# Substitutions at a nanobody interface with a Streptomyces anti-sigma factor antagonist

The nanobody covers a helix and a neighbouring β-strand of an anti-sigma factor antagonist from Streptomyces. This surface has a hydrophobic patch around a tryptophan, with acidic side chains further along the helix.

Target sequence: MSTSRFMIESVGADRVLVLRGELDIEAGPWLACAAEDAVEQGWDRLVLDCRQVSFCDSSGLNTLLRLRAVTSRAGVPLVLADPPRSMRHVLRITETDRVLTLTDTLEEALGRRPEEASDSPEPGA

Starting nanobody: EVQLVESGGGLVQPGGSLRLSCAASGRTFSIELMAWYRQAPGKGRELVAGIASGGDIIYADSVKGRFTISRDNAKNTLYLQMNSLRPEDTAVYYCAARLKYPDGGGYRPRSGFDYWGQGTLVTVSS

Structure prediction before any mutation:
């Protein structure tokens, strides 16, 4: 019975928050907690696994921008992994995709090191 | 002010069960989130499970399917039912509460949760 909207896991030095369902005003407190926890615990990166997000409204977008401000101020990168087409569309038309870090896959988000995220991807090994 | 008191910890064998309780008192009407954290020796404090006043629940992946969080709003008491316990569940378990700010004078938490209990020790060992 795993019907919760959120799950927290750790992959290496990354904190992963798995999001399910609607990214709306009800999600705000948990997202704020996750960001503050990642900063306090010293995780290298906070990754939002967006694969199962069904909807993102303006409250959701505002929350994501606030999370970026909190994590950026503390030097903890925020990465949105694999947002669905509908969510990516909303991010694009609002130009939020220009200020948030998105990856096409969760694997790509977890493969990026915080120190290397400022430039082009490094070739293998 | 809110005061949180945990109870229910103890020594249990692998595969066993325990139920933790956290009684909240004081200005509890403003609590929007309650959670259980744990800290094993030599490790950082980690979120185990949380519940919002609206009923939304979060679990750490490591406890999903084995632990159940619940809250009795009339008693302002948070529970954690822990089943199928493993040695790696050994830790001090802490109760935490986050206040909603519209009626709390605009105070914002520094660490995500405003109040913490003293902890209750859970030891899972043969």
């Amino acid at each position: 019975m795993s019907t919760s909207r959120f799950m927290i896991e750790s992959v290496g030095a990354d904190r992963v928050l798995v999001l399910r369902g609607e990214l709306d005003i009800e999600a705000g407190p948990w997202l704020a907690c996750a960001a503050e926890d990642a900063v306090e615990q010293g995780w290298d990166r906070l990754v939002l696994d967006c694969r199962q997000v069904s909807f993102c409204d303006s409250s959701g977008l505002n929350t994501l921008l606030r999370l970026r401000a909190v994590t950026s101020r503390a030097g903890v990168p925020l990465v949105l992994a694999d947002p669905p087409r509908s969510m990516r569309h909303v991010l694009r038309i609002t130009e939020t995709d220009r200020v948030l870090t998105l990856t096409d896959t969760l694997e790509e988000a977890l493969g990026r090191r915080p120190e290397e995220a400022s430039d082009s991807p490094e070739p293998g090994a | 002010e809110v005061q949180l008191v945990e109870s229910g910890g103890g020594l249990v064998q692998p595969g066993g069960s325990l139920r933790l309780s956290c009684a909240a008192s004081g200005r509890t009407f403003s609590i929007e989130l309650m959670a259980w954290y744990r800290q094993a020796p030599g490790k950082g404090r980690e979120l185990v499970a949380g519940i919002a006043s609206g009923g939304d629940i979060i679990y750490a992946d490591s406890v999903k399917g084995r632990f159940t969080i619940s809250r009795d709003n009339a008693k302002n008491t948070l529970y954690l039912q822990m089943n199928s316990l493993r040695p790696e569940d050994t830790a001090v378990y802490y109760c935490a509460a986050r206040l909603k700010y519209p009626d709390g004078g605009g105070y914002r938490p520094r660490s995500g949760f405003d109040y913490w209990g003293q902890g209750t020790l859970v030891t899972v060992s043969s």

All structures and outcomes here come from computation, and none has been measured experimentally. Numbering is sequential along each chain and follows no antibody scheme.

In the starting design, CDR2 lies beside the strand, with binder I58 against target F6, I8 and W30. CDR1 meets target P29 and W30, while CDR3 reaches target C33 and E36.

## The acidic helix face and the strand edge

With P109R+S111N in CDR3, computed binding goes up sharply. Binder P109 has no steady contact and S111 only grazes target E40. In their place, R109 forms a salt bridge with target E36, and N111 makes a hydrogen bond to target D37 and a backbone hydrogen bond to E40. Binder Y59 also gains a backbone bond with target F6. A cation and an amide both suit this acidic surface, though this variant cannot separate their contributions. Both are carried forward.

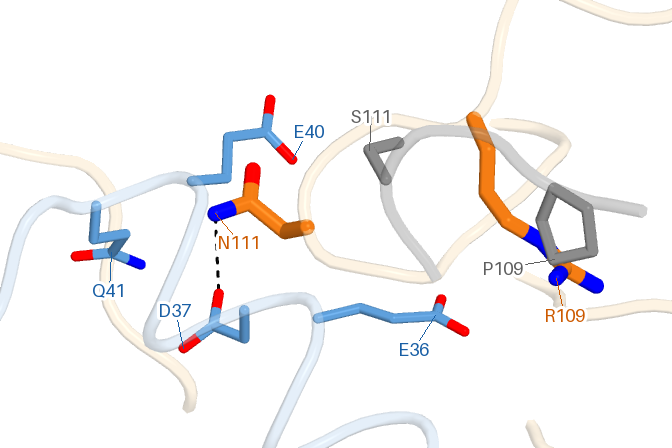
P109R+S111N near target E36, D37, E40 and Q41, with old side chains in gray, new ones in orange and target residues in blue. These views use one predicted model apiece and draw its polar contacts as dashes; a bond that most other predictions lack is treated as absent in the text.

Y59N, in CDR2, is expected to give a weaker binder than the best design so far. The backbone hydrogen bonds with target F6 and I8 persist, and a hydrogen bond to target S4 replaces the tyrosine's packing there. However, binder L33 loses target C33 and binder I58 loses target M7. Asparagine's low preference for β-strands may unsettle this segment.

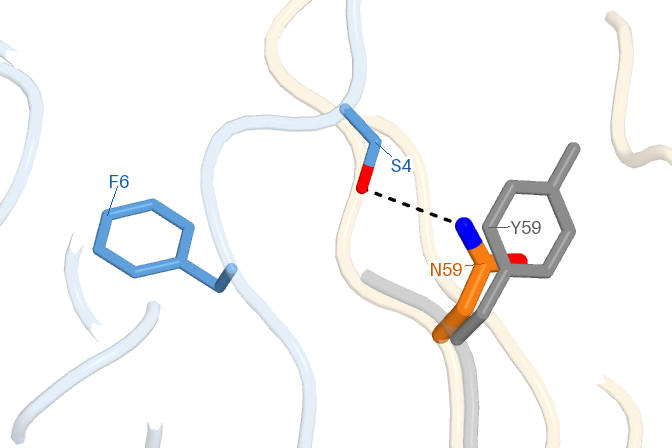
Y59N beside target S4 and F6.

Computed binding goes down with N111R in CDR3. Arginine rests against target E40 without the asparagine's hydrogen bonds to D37 and E40. Binder R109 also loses its salt bridge to target E36, which binder R110 and G112 now contact. Well-placed hydrogen bonds appear to matter more here than extra positive charge.

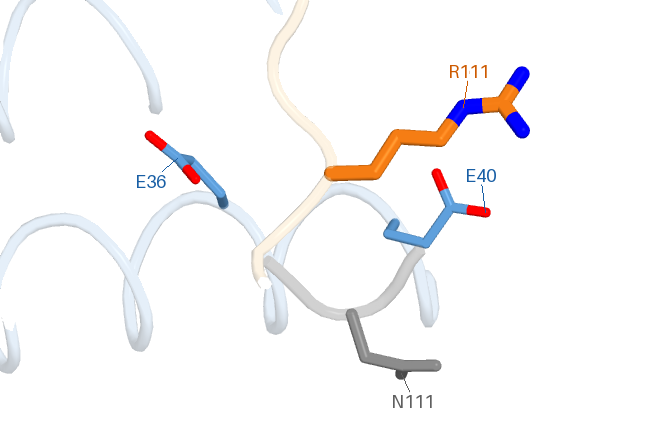
N111R near target E36 and E40, with the earlier binder overlaid on the new pose.

The CDR2 variant G55S is expected to be a much weaker binder. Glycine has no steady contact, and serine only brushes target T3. Binder Y59 loses its backbone bond with target F6, binder F113 leaves target W30, and binder D56 approaches the like-charged target E26. The serine's own contact explains little, but the turn may need a conformation that glycine adopts more easily.

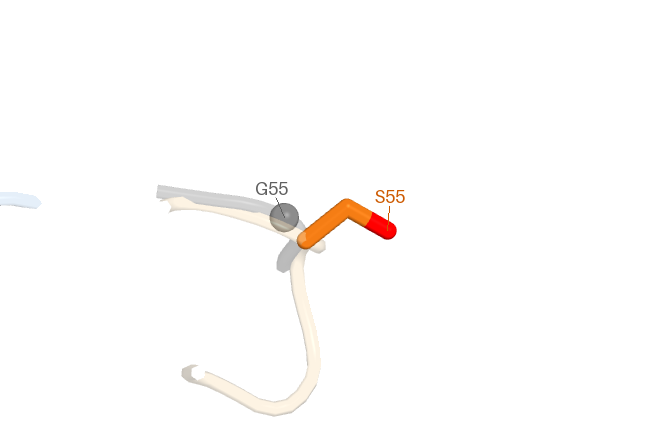
G55S, with no target residue near enough to be drawn.

## The central helix and the hydrophobic patch

R98I, in CDR3, sends computed binding far down. Binder R98 lies against target C33 and forms a salt bridge with E36, whereas the variant cannot be placed reliably on the target. Isoleucine offers nonpolar surface but neither the reach nor the charge of arginine, which probably explains the loss.

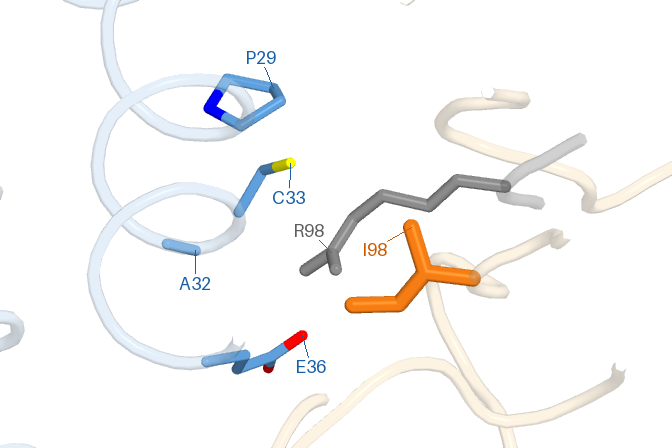
R98I with target P29, A32, C33 and E36.

For the CDR3 pair R109Y+G112V, computed binding drops steeply. Binder Y109 contacts target V70 in place of the salt bridge to E36. Binder V112 presses against target A32, C33 and E36, where glycine only skims the helix. The pose shifts, and binder L33 loses target P29 and C33. Lost charge, added bulk or both could be responsible.

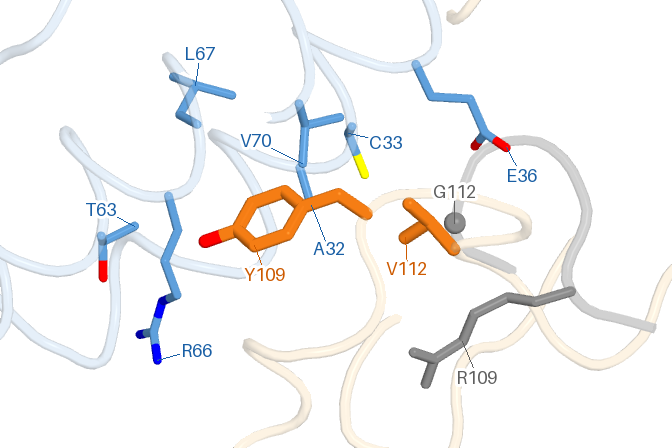
R109Y+G112V near target A32, C33, E36 and V70, with the earlier binder overlaid on the new pose.

With I58V in CDR2, the nanobody is expected to be a far weaker binder. Isoleucine spans target F6, M7 and I8 on the strand and W30 on the helix. Valine is only a methylene smaller, yet the model finds no dependable binding arrangement, which suggests that this patch needs a close fit.

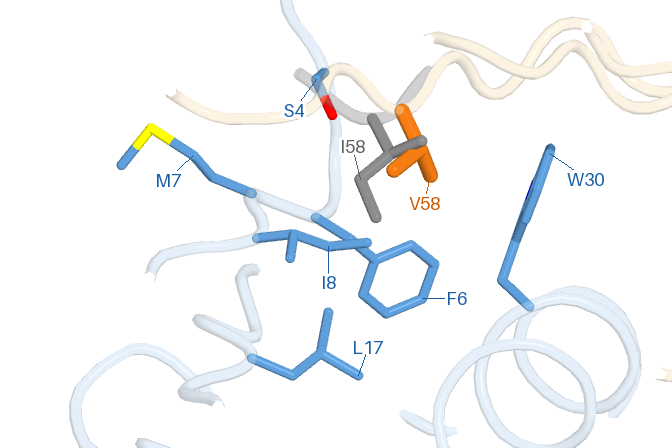
I58V among target F6, M7, I8 and W30.

Computed binding falls substantially with R109G in CDR3. The salt bridge to target E36 gives way to a glancing contact with E40, and binder D56 loses its packing against target R5. This single substitution supports a contribution from the arginine itself, although glycine may also loosen the loop.

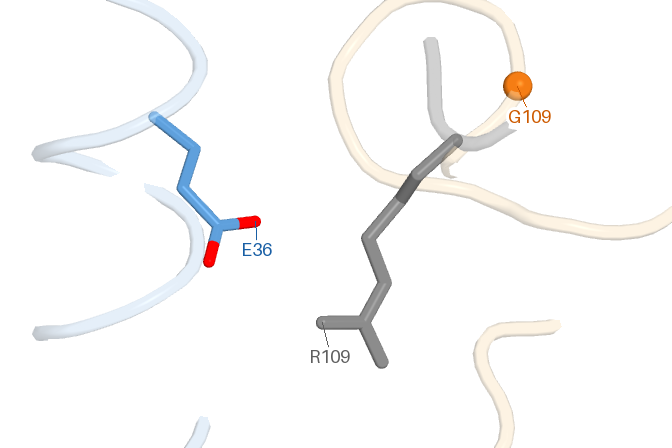
R109G beside target E36.

D56S+R110P alters CDR2 and CDR3, and computed binding goes down markedly. Binder D56 lies against target R5 and F6, with a salt bridge to R5 and a backbone hydrogen bond to W30. Serine offers only a hydrogen bond to W30. Binder position 110 hardly meets the target in either form, but its neighbours R109 and N111 lose their bonds to target E36 and D37, respectively. The missing charge and a proline-constrained loop are both plausible causes.

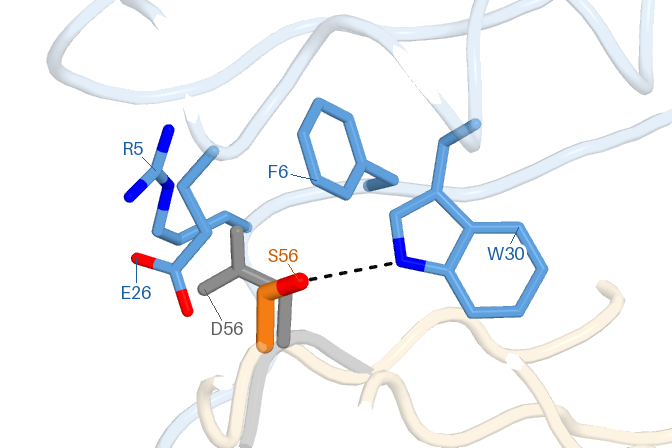
D56S with target R5, F6, E26 and W30.

The CDR1 substitution L33A is expected to make a much weaker binder. Leucine covers target P29, W30 and C33, and with alanine the complex is no longer predicted with confidence. A methyl group is probably too small to cover this nonpolar stretch of helix.

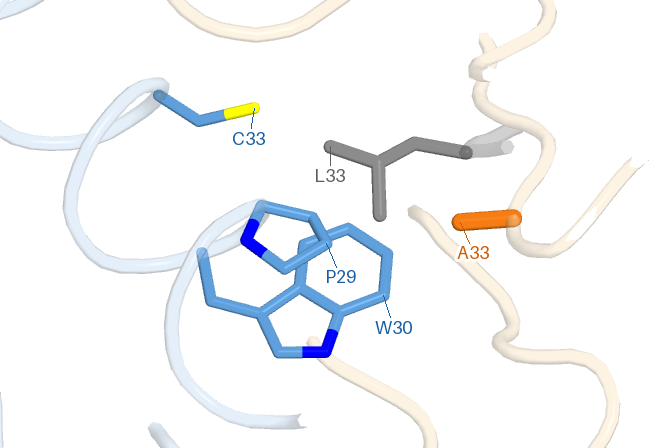
L33A facing target P29, W30 and C33.

## Around target W30

With I51M in CDR2, computed binding goes up. Both isoleucine and methionine make only marginal contact with target W30, so the contacts do not explain the gain. I51M joins P109R+S111N in the best design so far.

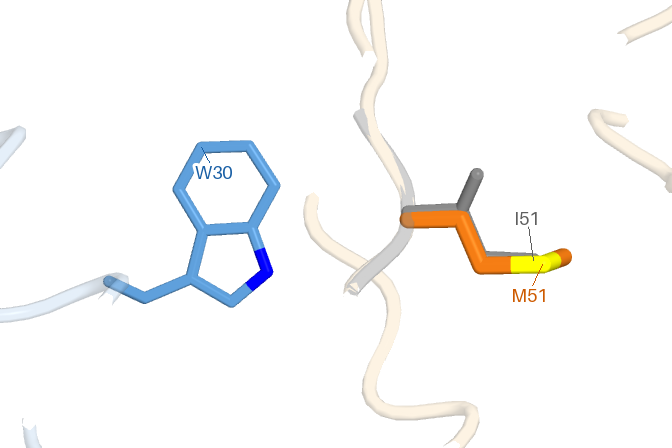
I51M near target W30.

I58A+N111G, in CDR2 and CDR3, is expected to be a far weaker binder than that design. Binder A58 keeps target F6 and W30 but loses M7 and I8. Binder G111 keeps the backbone hydrogen bond to target E40 but loses the bond to D37. New framework contacts, from binder R45 to target E40 and from binder L47 to target I8 and W30, evidently do not compensate. The cost cannot be assigned to either substitution alone.

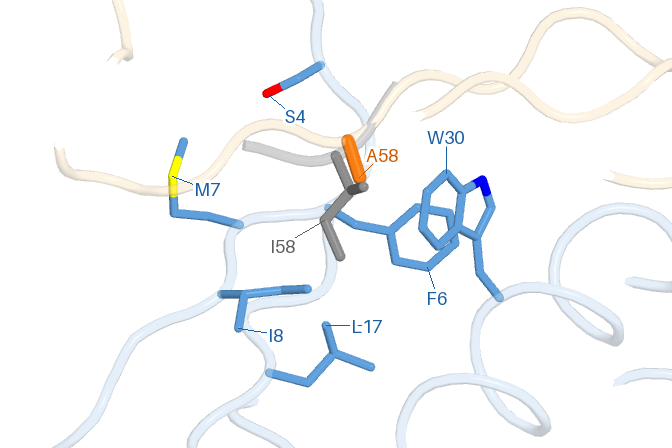
I58A among target F6, M7, I8 and W30.

Computed binding declines sharply with E32W+L33M in CDR1. Beforehand, binder E32 touches target P29 and binder L33 covers target P29, W30 and C33. Afterwards, the nanobody's placement is uncertain. The bulky indole may crowd the helix, or methionine may fit less well than branched leucine.

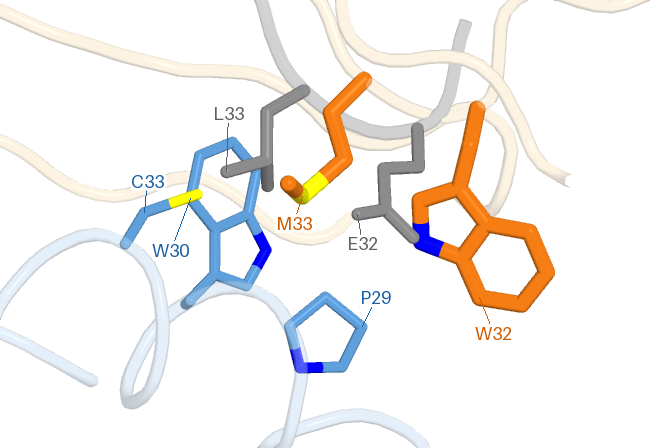
E32W+L33M facing target P29, W30 and C33.

G50W, in CDR2, takes computed binding down by a large margin. Glycine scarcely reaches target W30, whereas tryptophan contacts target I8, W30, C33 and A34. Meanwhile, binder D56 loses its packing on target R5 and F6 and its backbone hydrogen bond to W30, although it now rests against that residue. The large ring seems to gain its contacts by disturbing the existing CDR2 fit.

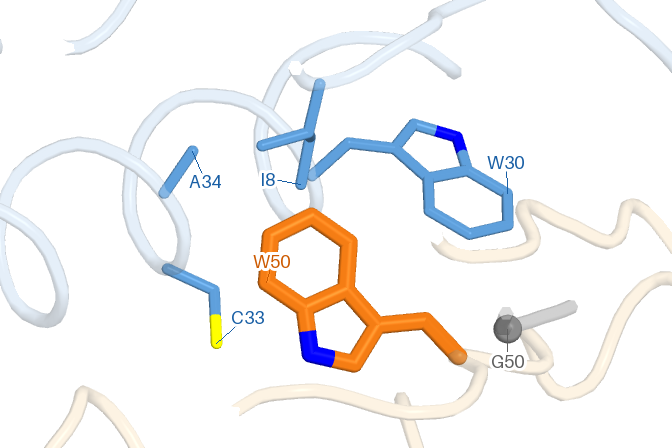
G50W with target I8, W30, C33 and A34.

The variant I58W+R109K, spanning CDR2 and CDR3, is expected to be a much weaker binder. In the best design so far, binder I58 fits against target F6, M7, I8 and W30, while binder R109 is modelled only loosely against target E36 and E40. The variant has no reliable modelled position. Since lysine preserves the charge, crowding by tryptophan is a plausible cause, but its effect is not isolated.

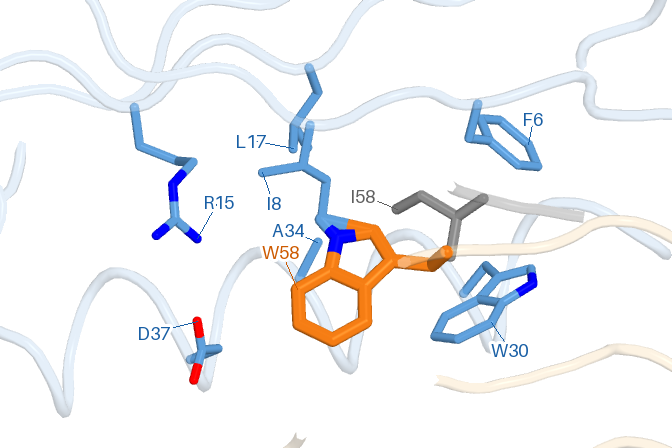
I58W among target F6, I8, L17, W30 and A34.

For L33D+I58V, in CDR1 and CDR2, computed binding goes far down. The original side chains both contact target W30, and the variant yields no trustworthy complex. I58V is already damaging alone in an earlier background. Aspartate may add a penalty by placing a charge against nonpolar target P29, W30 and C33.

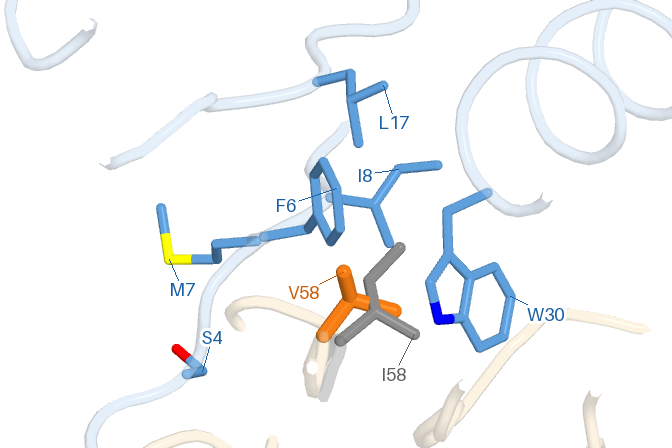
I58V near target F6, M7, I8 and W30, with the variant overlaid on the earlier design's pose.

## The paired strand and the adjoining helix

Y59V, in CDR2, is expected to give a stronger binder. Valine retains the contact with target S4 and the backbone hydrogen bonds with F6 and I8, and it also reaches target M7. Binder Y37 gains a hydrogen bond to target D37, while binder I58 loses target I8. Valine favors β-strands, so support for the paired backbone could explain both this result and the opposite one with asparagine. Y59V is carried forward.

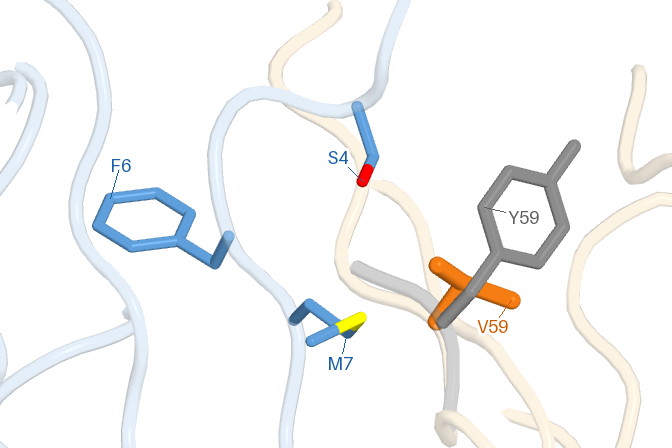
Y59V beside target S4, F6 and M7.

With M34H+F113L, in CDR1 and CDR3, computed binding goes down. Binder position 34 only grazes target W30 in either form. Binder F113 contacts target W30 and C33, but leucine keeps only C33. In addition, binder R98 loses target C33 and binder N111 loses its hydrogen bond to target D37. Reduced helix coverage may be the cause, though an effect of the histidine cannot be excluded.

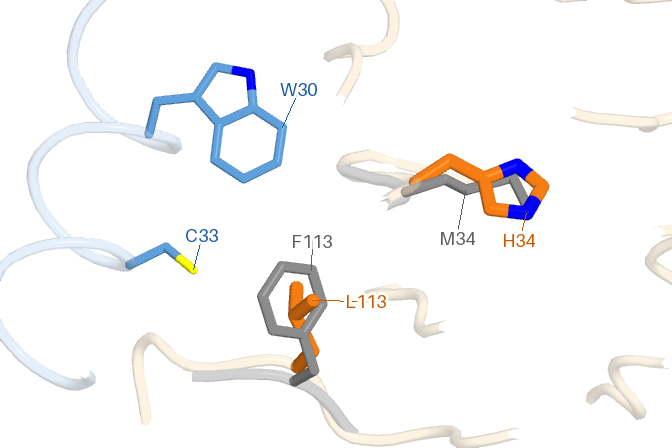
M34H+F113L near target W30 and C33.

## The interface as a whole

The best design overall carries I51M+Y59V+P109R+S111N. Its interface is predicted with confidence, and it is expected to be a much stronger binder than the starting nanobody.

Final sequence: EVQLVESGGGLVQPGGSLRLSCAASGRTFSIELMAWYRQAPGKGRELVAGMASGGDIIVADSVKGRFTISRDNAKNTLYLQMNSLRPEDTAVYYCAARLKYPDGGGYRRRNGFDYWGQGTLVTVSS

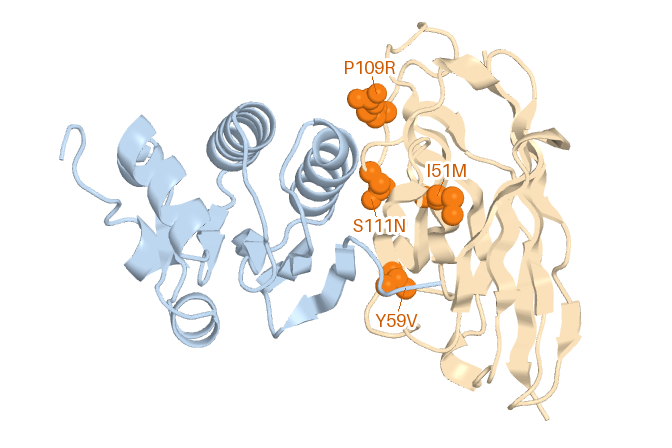
The final complex, with the target in pale blue, the binder in pale orange and side chains that differ from the start as orange spheres.

The predictions favor closely fitted hydrophobic side chains around target W30: leucine at binder position 33, isoleucine at 58 and, less certainly, phenylalanine at 113. Along the target strand they favor backbone pairing through binder positions 57, 59 and 61, with a strand-forming residue such as valine at 59. Methionine is preferred at binder position 51 for reasons the contacts do not reveal.

Around this core, the predictions favor specific polar partners. Binder R98 and R109 pair with target E36, binder N111 bonds to target D37 and E40, and binder D56 pairs with target R5, although D56 is changed only alongside another substitution.

They disfavor shortening binder L33 or I58, removing the charge at 98 or 109, and trading the hydrogen bonds of N111 for an arginine. They also argue against enlarging the binder glycines at 50, 55 and possibly 112. On this surface, added contacts do not appear to repay a disturbed fit.